Designing a nanobody against a Bacillaceae cupin

The target is a protein from Bacillaceae, or possibly one domain of it, belonging to the cupins, a family known for its small β-barrel fold.

Target sequence: MEIKSLSEYQEFSETSFKKQIIFQKQESVVFKLNFMPGQALPLHKHPGTQVYLLVLEGVGEVQLEEEKKKVTTGDVIHVDGDELFAFANTGDTKTSLYVFLNKIPDERYAKNI

The binder is a 125-residue nanobody (VHH), numbered sequentially along its chain and not by an antibody scheme.

Starting sequence: QVQLVESGGGLVQAGGSLRLACIASGRGFDLYTVAWFRQAPGKEREFVAAIRGWTDKTYYGESVKGRFTISRDNAKNTVYLQMNRLKPEDTAVYFCAADPNGGYRPDRPENYEFWGQGTQVTVSS

Structure prediction before any mutation:
Amino acid sequence: MEIKSLSEYQEFSETSFKKQIIFQKQESVVFKLNFMPGQALPLHKHPGTQVYLLVLEGVGEVQLEEEKKKVTTGDVIHVDGDELFAFANTGDTKTSLYVFLNKIPDERYAKNI
Amino acid sequence: QVQLVESGGGLVQAGGSLRLACIASGRGFDLYTVAWFRQAPGKEREFVAAIRGWTDKTYYGESVKGRFTISRDNAKNTVYLQMNRLKPEDTAVYFCAADPNGGYRPDRPENYEFWGQGTQVTVSS
């Protein structure tokens, strides 16, 4: 059993957003992204994964392919890893995201025997 | 990945105007913070202006505030620097730079990943 406090994952930088790994397992990664005002995660993909994000603090804007949407504290976001995704802290305060990357095993492993 | 090409530099008399363009190739340019920096011979690189991705919020160096205007045309993947009331001390090579990650301090050259080759601006007396 591993228990960690998000208060230990408060690294911010004026140069770029910060990524801090919380848990790393064979088929999943949990990390926190920390953004000063104006900082952004550029367009990118996570092929073959499912991406789940929680806005822990602050506000921002997401882009999925060509569509942008505003998000705020408490919003939960799902992104298919084969799609282009970007995020920006469009506010005047710090924003943090809790991110879970999940790779689902072959469907045969989910069947009853 | 972004490639940046500056244009619009040249020779102009003091009090005149020039408009620089920074033309980008690549996807997502409207998401990038874009800045202009300049470097005169024998001097350190100086921040001129920036326009943030996503919000288009603008920032200016003290020496150019009120005289220069930065703007963006996302349809053309272009950022402009309108330079008015030019002075001899504005003479420099002007560089366009882009930051996909949005550094907190847009006036810091270390925050910019992509740089153009520069365009010469010369302001005669």
């Amino acid at each position: 059993m591993e228990i960690k406090s998000l208060s230990e994952y408060q690294e911010f930088s004026e140069t770029s957003f910060k990524k801090q790994i919380i848990f790393q397992k064979q088929e999943s990664v949990v990390f926190k992204l920390n953004f000063m005002p104006g900082q952004a995660l550029p367009l990118h993909k996570h092929p073959g994964t499912q991406v789940y994000l929680l806005v822990l603090e602050g506000v921002g804007e997401v882009q999925l392919e060509e569509e942008k949407k505003k998000v705020t504290t408490g919003d939960v976001i799902h992104v298919d890893g084969d799609e282009l995704f970007a995020f920006a802290n469009t506010g005047d305060t710090k924003t943090s995201l809790y991110v879970f990357l999940n790779k689902i095993p072959d469907e045969r492993y989910a069947k009853n025997i | 990945q972004v490639q940046l090409v500056e244009s619009g530099g040249g020779l102009v008399q003091a009090g005149g105007s020039l408009r620089l363009a920074c033309i980008a190739s690549g996807r997502g340019f409207d998401l990038y913070t874009v800045a202009w920096f300049r470097q005169a011979p024998g001097k350190e690189r100086e921040f001129v202006a920036a326009i943030r991705g996503w919000t288009d919020k603008t920032y200016y160096g003290e020496s150019v505030k009120g005289r220069f205007t930065i703007s963006r045309d996302n349809a053309k993947n272009t950022v402009y620097l309108q330079m008015n009331r030019l002075k001899p001390e504005d003479t420099a090579v002007y560089f366009c730079a882009a930051d996909p990650n949005g550094g907190y301090r847009p006036d810091r050259p270390e925050n910019y990943e992509f740089w153009g080759q520069g365009t010469q601006v010369t302001v005669s007396s």

The site spans target strands, around Gly38 to Ala40, Glu61 to Gln63 and Ala86 to Ala88, and neighbouring loops. In the starting design, the binder's CDR1 meets target Leu43 and the acidic Glu65 and Glu66, CDR2 lays Trp54 across the strands, and CDR3 forms backbone hydrogen bonds with target Glu14, Gln39 and Ala40.

All structures here, and every rise or fall in binding, are computed predictions that no measurement has confirmed. Each trial mutates the best design so far, called the template, and is compared with it.

Trial 1. Problem: What happens when G103F puts an aromatic ring into the binder's CDR3? Solution: The mutation is predicted to diminish binding greatly. Gly103 only grazes target Glu14, Thr15 and Gln39, and with phenylalanine the complex cannot be modelled reliably. A glycine with few contacts need not mark spare room, and the ring is probably too bulky here. The starting design remains the template.

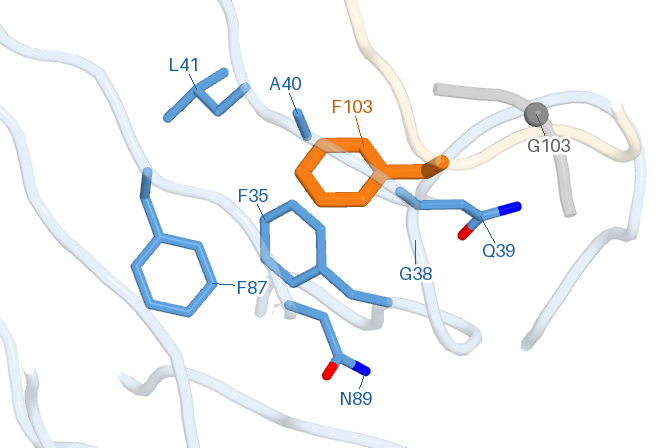
G103F laid onto the template's pose near target Gly38, Gln39, Ala40 and Phe87, with the old side chain gray, the new one orange and target residues blue. Here and below, any dashes link polar atoms that lie close in one sampled model; the text follows the consensus of the predictions, so the two can differ.

Trial 2. Problem: How do G102Q, G103S and P109E, all in CDR3, fare together? Solution: This variant is a far better predicted binder and becomes the template. Gly102 makes a backbone hydrogen bond with target Gln39, whereas Gln102 bonds to the backbone of Gly38 and lies against Gln39 and Ala40. Ser103 touches target Thr15 and hydrogen-bonds to its backbone. Position 109 has no lasting contact either way. Elsewhere, binder Arg27 gains target Leu43, and binder Arg52 leaves Gly38. The new polar side chains plausibly improve the fit, but this trial cannot divide the credit.

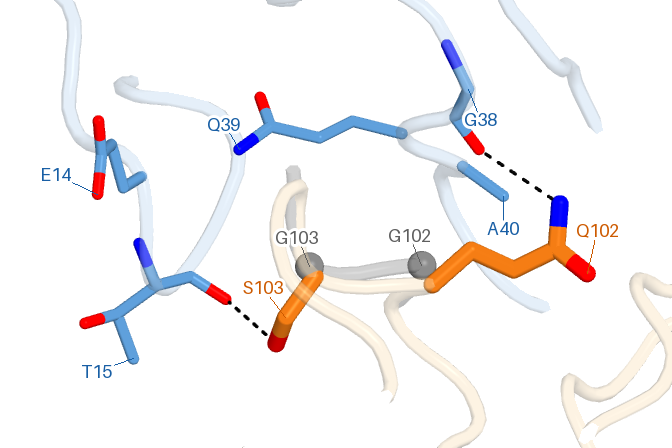
G102Q and G103S beside target Glu14, Thr15, Gly38, Gln39 and Ala40.

Trial 3. Problem: What follows from shortening a polar CDR3 side chain with N101S? Solution: The result is a poorer predicted binder, and the template stays. Both residues form a backbone hydrogen bond with target Ala40, but only Asn101 also rests against Ser16. Serine seems too short to reach that loop.

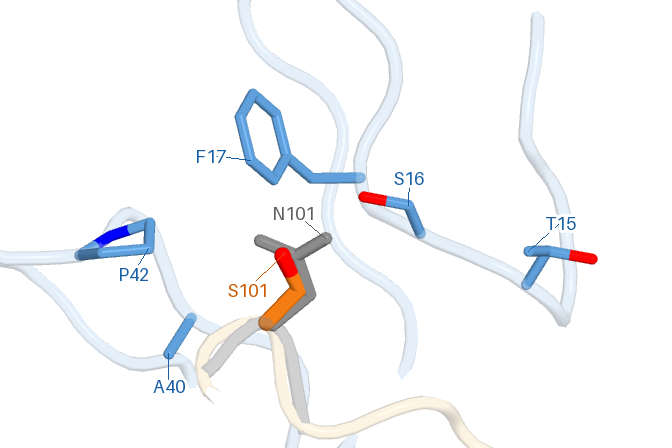
N101S near target Ser16, Phe17, Ala40 and Pro42.

Trial 4. Problem: Does removing a charge from CDR2 with D56G matter? Solution: It is predicted to boost binding, and Gly56 joins the template. Neither Asp56 nor Gly56 holds a steady contact with the target, so contacts do not explain the gain. Glycine may let the loop carrying binder Trp54 settle more comfortably, though that is conjecture.

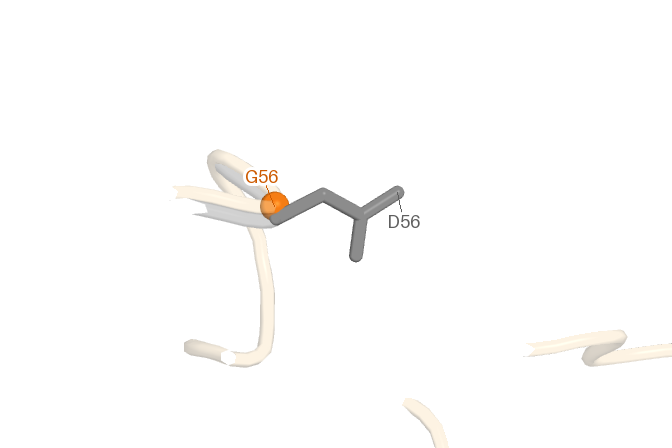
D56G, with no target residue close enough to be drawn.

Trial 5. Problem: How does the design respond to S103E, a longer, acidic side chain in CDR3? Solution: Predicted binding diminishes sharply, so Ser103 is kept. Serine sits against target Thr15, while the glutamate variant yields no trustworthy arrangement of the complex. As with phenylalanine, size is the likely trouble, perhaps compounded by repulsion from target Glu14.

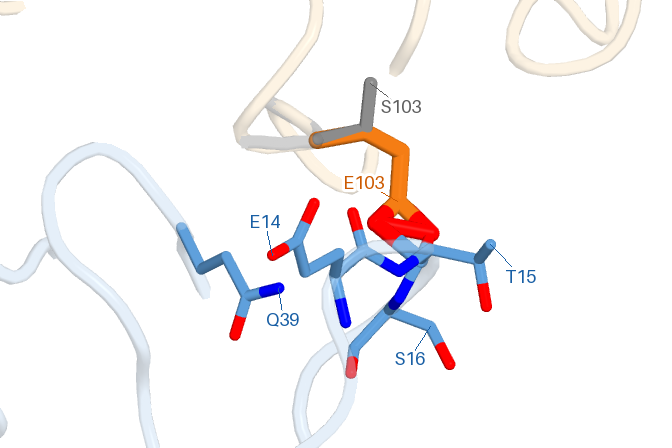
S103E beside target Glu14, Thr15, Ser16 and Gln39.

Trial 6. Problem: What does trading a CDR3 ring for a positive charge, Y104K, do? Solution: It makes a much poorer predicted binder and is discarded. Tyr104 forms a backbone hydrogen bond with target Glu14 and leans on Glu14, Met36 and Pro37. With lysine, the binder's placement becomes uncertain. Although lysine could in principle pair with Glu14, a flexible chain probably cannot replace a flat ring against methionine and proline.

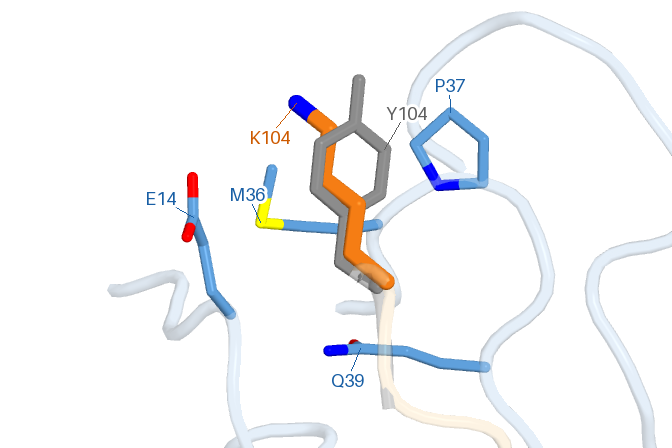
Y104K laid onto the template's pose near target Glu14, Met36, Pro37 and Gln39.

Trial 7. Problem: What is the effect of L31H in CDR1 combined with Y104H and R105I in CDR3? Solution: Together they are predicted to diminish binding severely, and none is retained. In the template, Leu31 nestles against target Leu43 and Gln63, Tyr104 covers Glu14, Met36 and Pro37, and Arg105 touches Glu14 and forms a salt bridge with it. The variant has no dependable modelled position. Histidine is more polar than leucine and smaller than tyrosine, and isoleucine cannot form a salt bridge, so any of the three could be responsible.

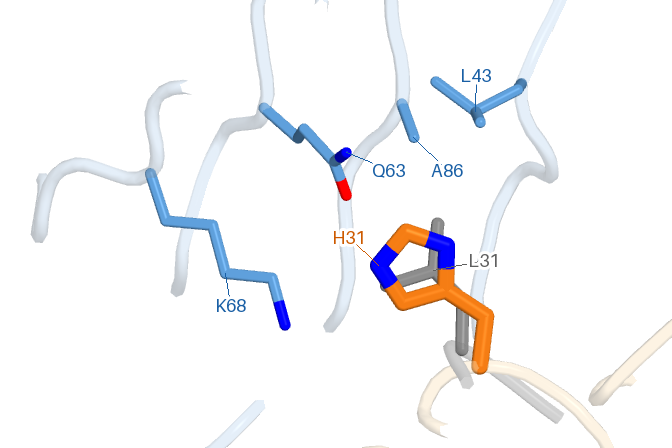
L31H near target Leu43, Gln63, Lys68 and Ala86.

Trial 8. Problem: Suppose G28E gives a CDR1 glycine an acidic side chain; what then? Solution: Predicted binding falls steeply, and the template keeps Gly28. Glycine just brushes target Leu43. Glutamate makes fuller contact there, but neighbouring binder Arg27 loses target Leu84. The loop may need glycine's flexibility, or the charge may sit badly near target Glu65 and Glu66.

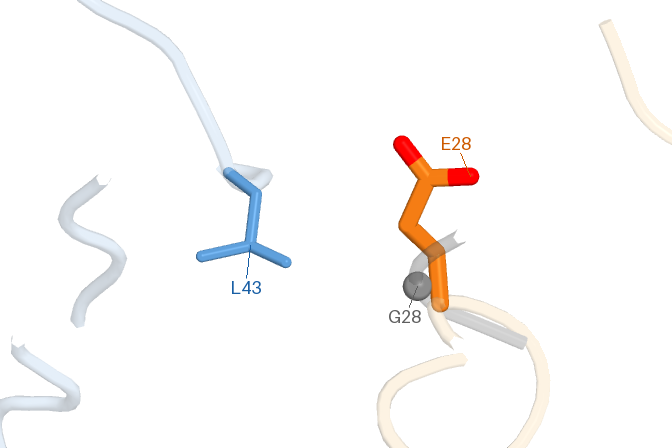
G28E beside target Leu43.

Trial 9. Problem: How does G28L in CDR1 perform alongside S103Y and R105K in CDR3? Solution: The combination is a far poorer predicted binder and is set aside. The template has Gly28 skimming target Leu43, Ser103 on Thr15 and Arg105 salt-bridged to Glu14, but the variant cannot be placed with confidence. Tyr103 is a suspect, given the other large residues tried there, as is the loss of Gly28. Even the conservative R105K cannot be cleared without a trial of its own.

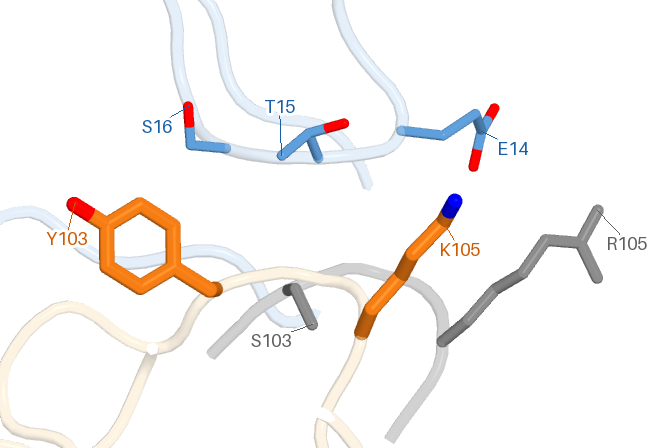
S103Y and R105K near target Glu14, Thr15 and Ser16.

Trial 10. Problem: What comes of N101Y, which swaps a CDR3 amide for an aromatic ring? Solution: The mutation is predicted to boost binding and enters the template. Asn101 touches target Ser16 and, in the current template, hydrogen-bonds to it. Tyr101 gives up that bond but spreads over Ser16, Phe17 and Pro42, keeping the backbone bond with Ala40. Phenylalanine and proline are good partners for a ring, and covering them appears to outweigh the lost polar contact.

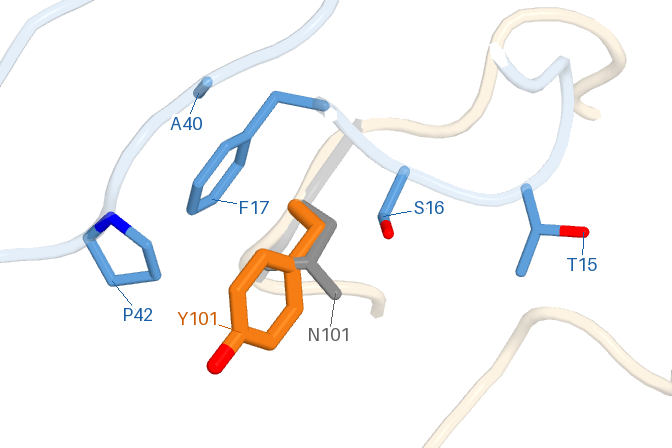
N101Y near target Ser16, Phe17, Ala40 and Pro42.

Trial 11. Problem: What if Y101A trims that side chain to a methyl group? Solution: The variant is a much poorer predicted binder, so Tyr101 stays. Alanine preserves the backbone bond with target Ala40 but loses Ser16, Phe17 and Pro42. Binder Ser103 picks up a hydrogen bond to the backbone of Thr15, which evidently does not make up for the ring.

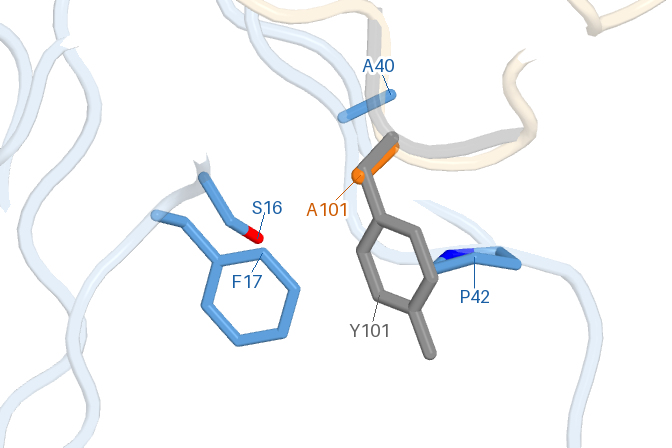
Y101A near target Ser16, Phe17, Ala40 and Pro42.

Trial 12. Problem: Where do Y104K, R105N and N111Q, all in CDR3, leave the design? Solution: They are predicted to diminish binding heavily, and the template is unchanged. Before mutation, Tyr104 engages target Glu14, Met36 and Pro37, Arg105 lies against Glu14, and Asn111 is at the fringe of Thr15. Afterwards no credible complex emerges. Y104K alone does similar damage in trial 6, so the other two mutations cannot be judged, beyond offering no rescue.

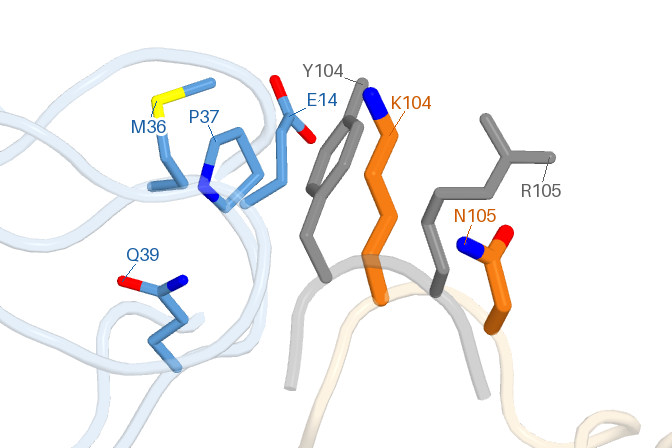
Y104K and R105N near target Glu14, Met36, Pro37 and Gln39.

Trial 13. Problem: How much does L31V, one carbon fewer in CDR1, change things? Solution: Predicted binding drops a great deal, and Leu31 is retained. Leucine fits against target Leu43 and Gln63, whereas valine loses Leu43 and makes only glancing contact with Gln63 and Lys68. Binder Asp30 regains the salt bridge with Lys68 seen in the starting design, without offsetting the loss. Reach seems to matter here as well as hydrophobicity.

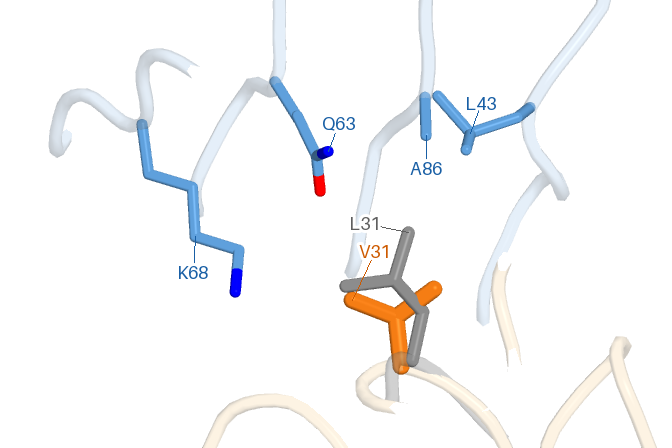
L31V near target Leu43, Gln63, Lys68 and Ala86.

Trial 14. Problem: What results when P100N replaces a CDR3 proline with an amide? Solution: A far poorer predicted binder results, and it is not carried forward. Both residues touch target Pro42, and the variant even adds a salt bridge from binder Asp30 to Lys68 and a hydrogen bond from binder Ser103 to the Thr15 backbone. The contacts therefore do not account for the loss. Proline's rigid ring may hold CDR3 in a useful shape.

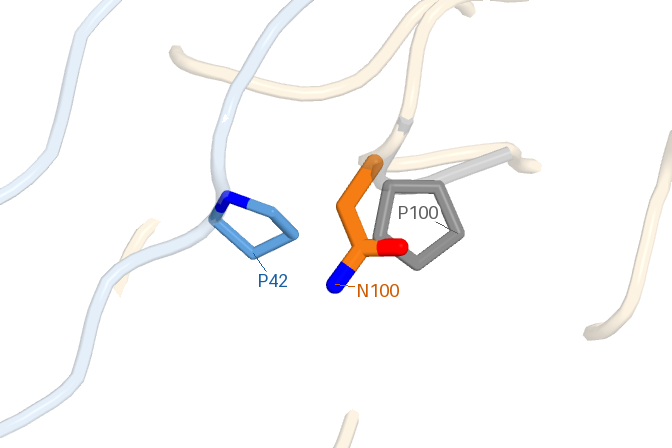
P100N beside target Pro42.

Trial 15. Problem: What happens when Q102G restores a starting glycine in CDR3? Solution: The reversal is predicted to diminish binding greatly, so Gln102 remains. Glutamine bonds to the backbone of target Gly38 and contacts Gln39 and Ala40, while glycine only skims Thr15, Gly38 and Gln39. Binder Arg52 steps in to touch and hydrogen-bond with Gly38, but binder Pro100, Tyr101 and Ser103 lose Pro42, Ser16 and Thr15, respectively. Gln102 thus appears to seat the whole loop, and probably supplies much of the gain in trial 2.

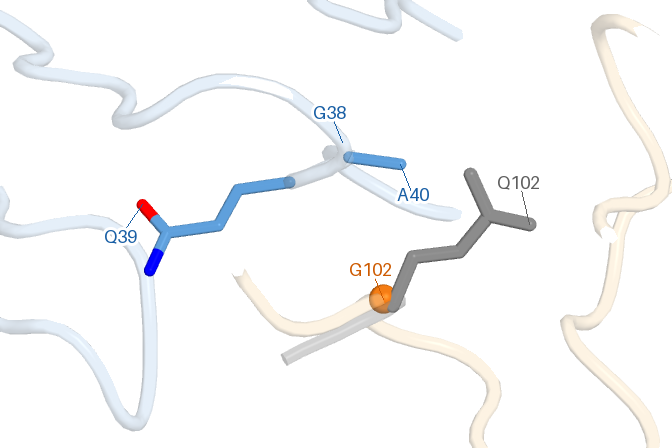
Q102G beside target Gly38, Gln39 and Ala40.

Trial 16. Problem: And what about restoring the neighbouring glycine with S103G? Solution: Predicted binding is essentially unchanged, and the template keeps serine. Ser103 rests on target Thr15, whereas glycine lightly touches Glu14 and Thr15. The serine's contact seems to add little, suggesting that smallness is what this position needs.

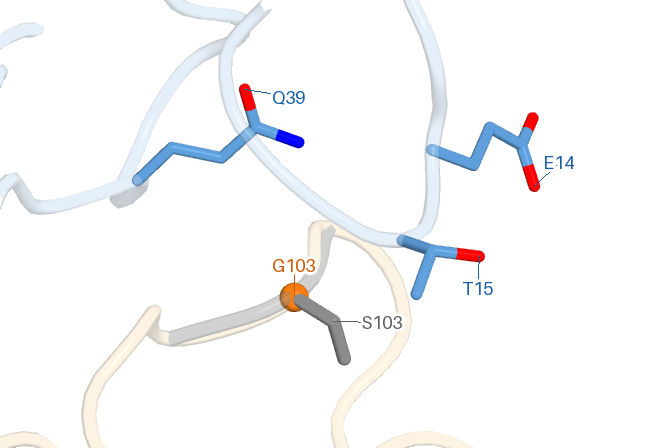
S103G near target Glu14, Thr15 and Gln39.

Trial 17. Problem: How does Y101S, which puts a small polar residue in place of the CDR3 ring, turn out? Solution: It gives a much poorer predicted binder and is dropped. Like alanine, serine keeps the backbone bond with target Ala40 and forfeits Ser16, Phe17 and Pro42. Tyrosine's value therefore seems to lie in its ring and reach, which a hydroxyl alone cannot supply.

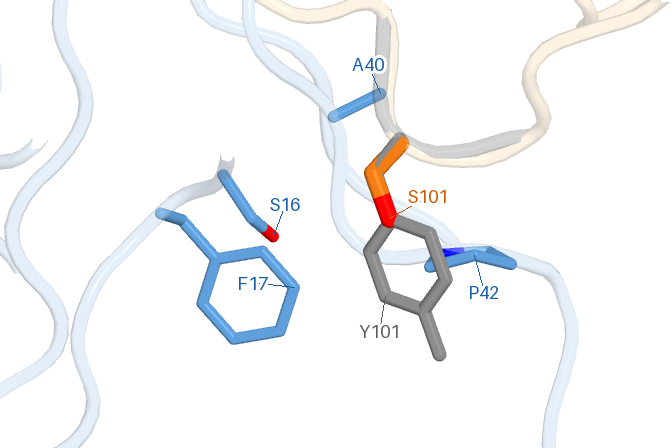
Y101S near target Ser16, Phe17, Ala40 and Pro42.

Trial 18. Problem: What does S103N, a modest enlargement in CDR3, do? Solution: It is predicted to diminish binding sharply, leaving the template as it is. Asn103 keeps serine's contact with target Thr15 and adds a hydrogen bond to the backbone of Ser16, but binder Arg105 no longer rests on Glu14. Even this much extra bulk may displace the loop, in keeping with the other large residues tried here.

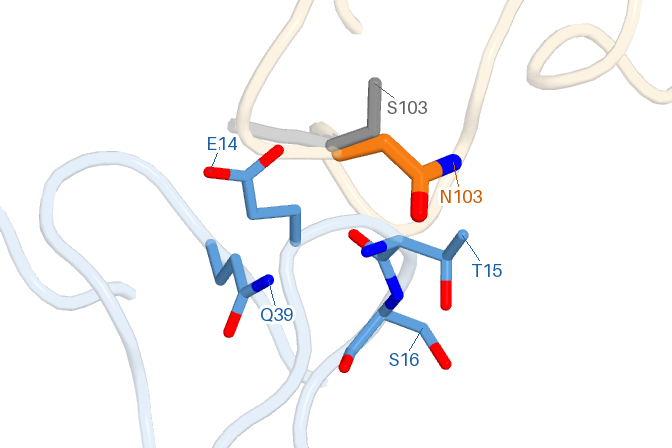
S103N beside target Glu14, Thr15, Ser16 and Gln39.

The best design overall comes from trial 10 and carries D56G, N101Y, G102Q, G103S and P109E. It is a far better predicted binder than the starting design, and its interface is modelled with confidence.

Final sequence: QVQLVESGGGLVQAGGSLRLACIASGRGFDLYTVAWFRQAPGKEREFVAAIRGWTGKTYYGESVKGRFTISRDNAKNTVYLQMNRLKPEDTAVYFCAADPYQSYRPDREENYEFWGQGTQVTVSS

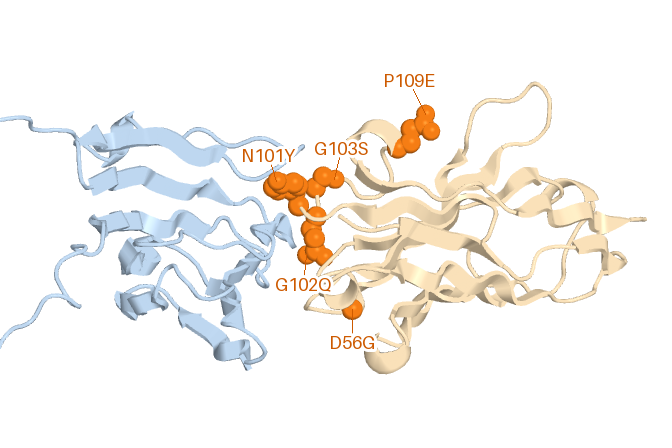
The whole final complex, with the target pale blue, the binder pale orange and side chains that differ from the start as orange spheres.

For this target, the predictions favor a closely fitted CDR3. The binder does best with proline at 100 against target Pro42, tyrosine at 101 over Ser16, Phe17 and Pro42, glutamine at 102 reaching the Gly38 backbone, serine or glycine at 103, and tyrosine at 104 against Glu14, Met36 and Pro37. In CDR1 they favor glycine at 28 and leucine at 31, long enough to meet target Leu43, and in CDR2 glycine over aspartate at 56.

Other binder residues carry the modelled interface without having been tested alone. Arg27 pairs with target Glu65 and Glu66, Trp54 spans the strands around Glu61 to Gln63 and Ala86 to Ala88, Thr55 meets Thr90, and Arg105 lies against Glu14.

The predictions argue against anything larger than serine at 103, short side chains at 31, 101 or 102, lysine at 104, glutamate at 28 and asparagine at 100. They also warn against trusting an added hydrogen bond or salt bridge when it comes at the expense of close fit or loop shape.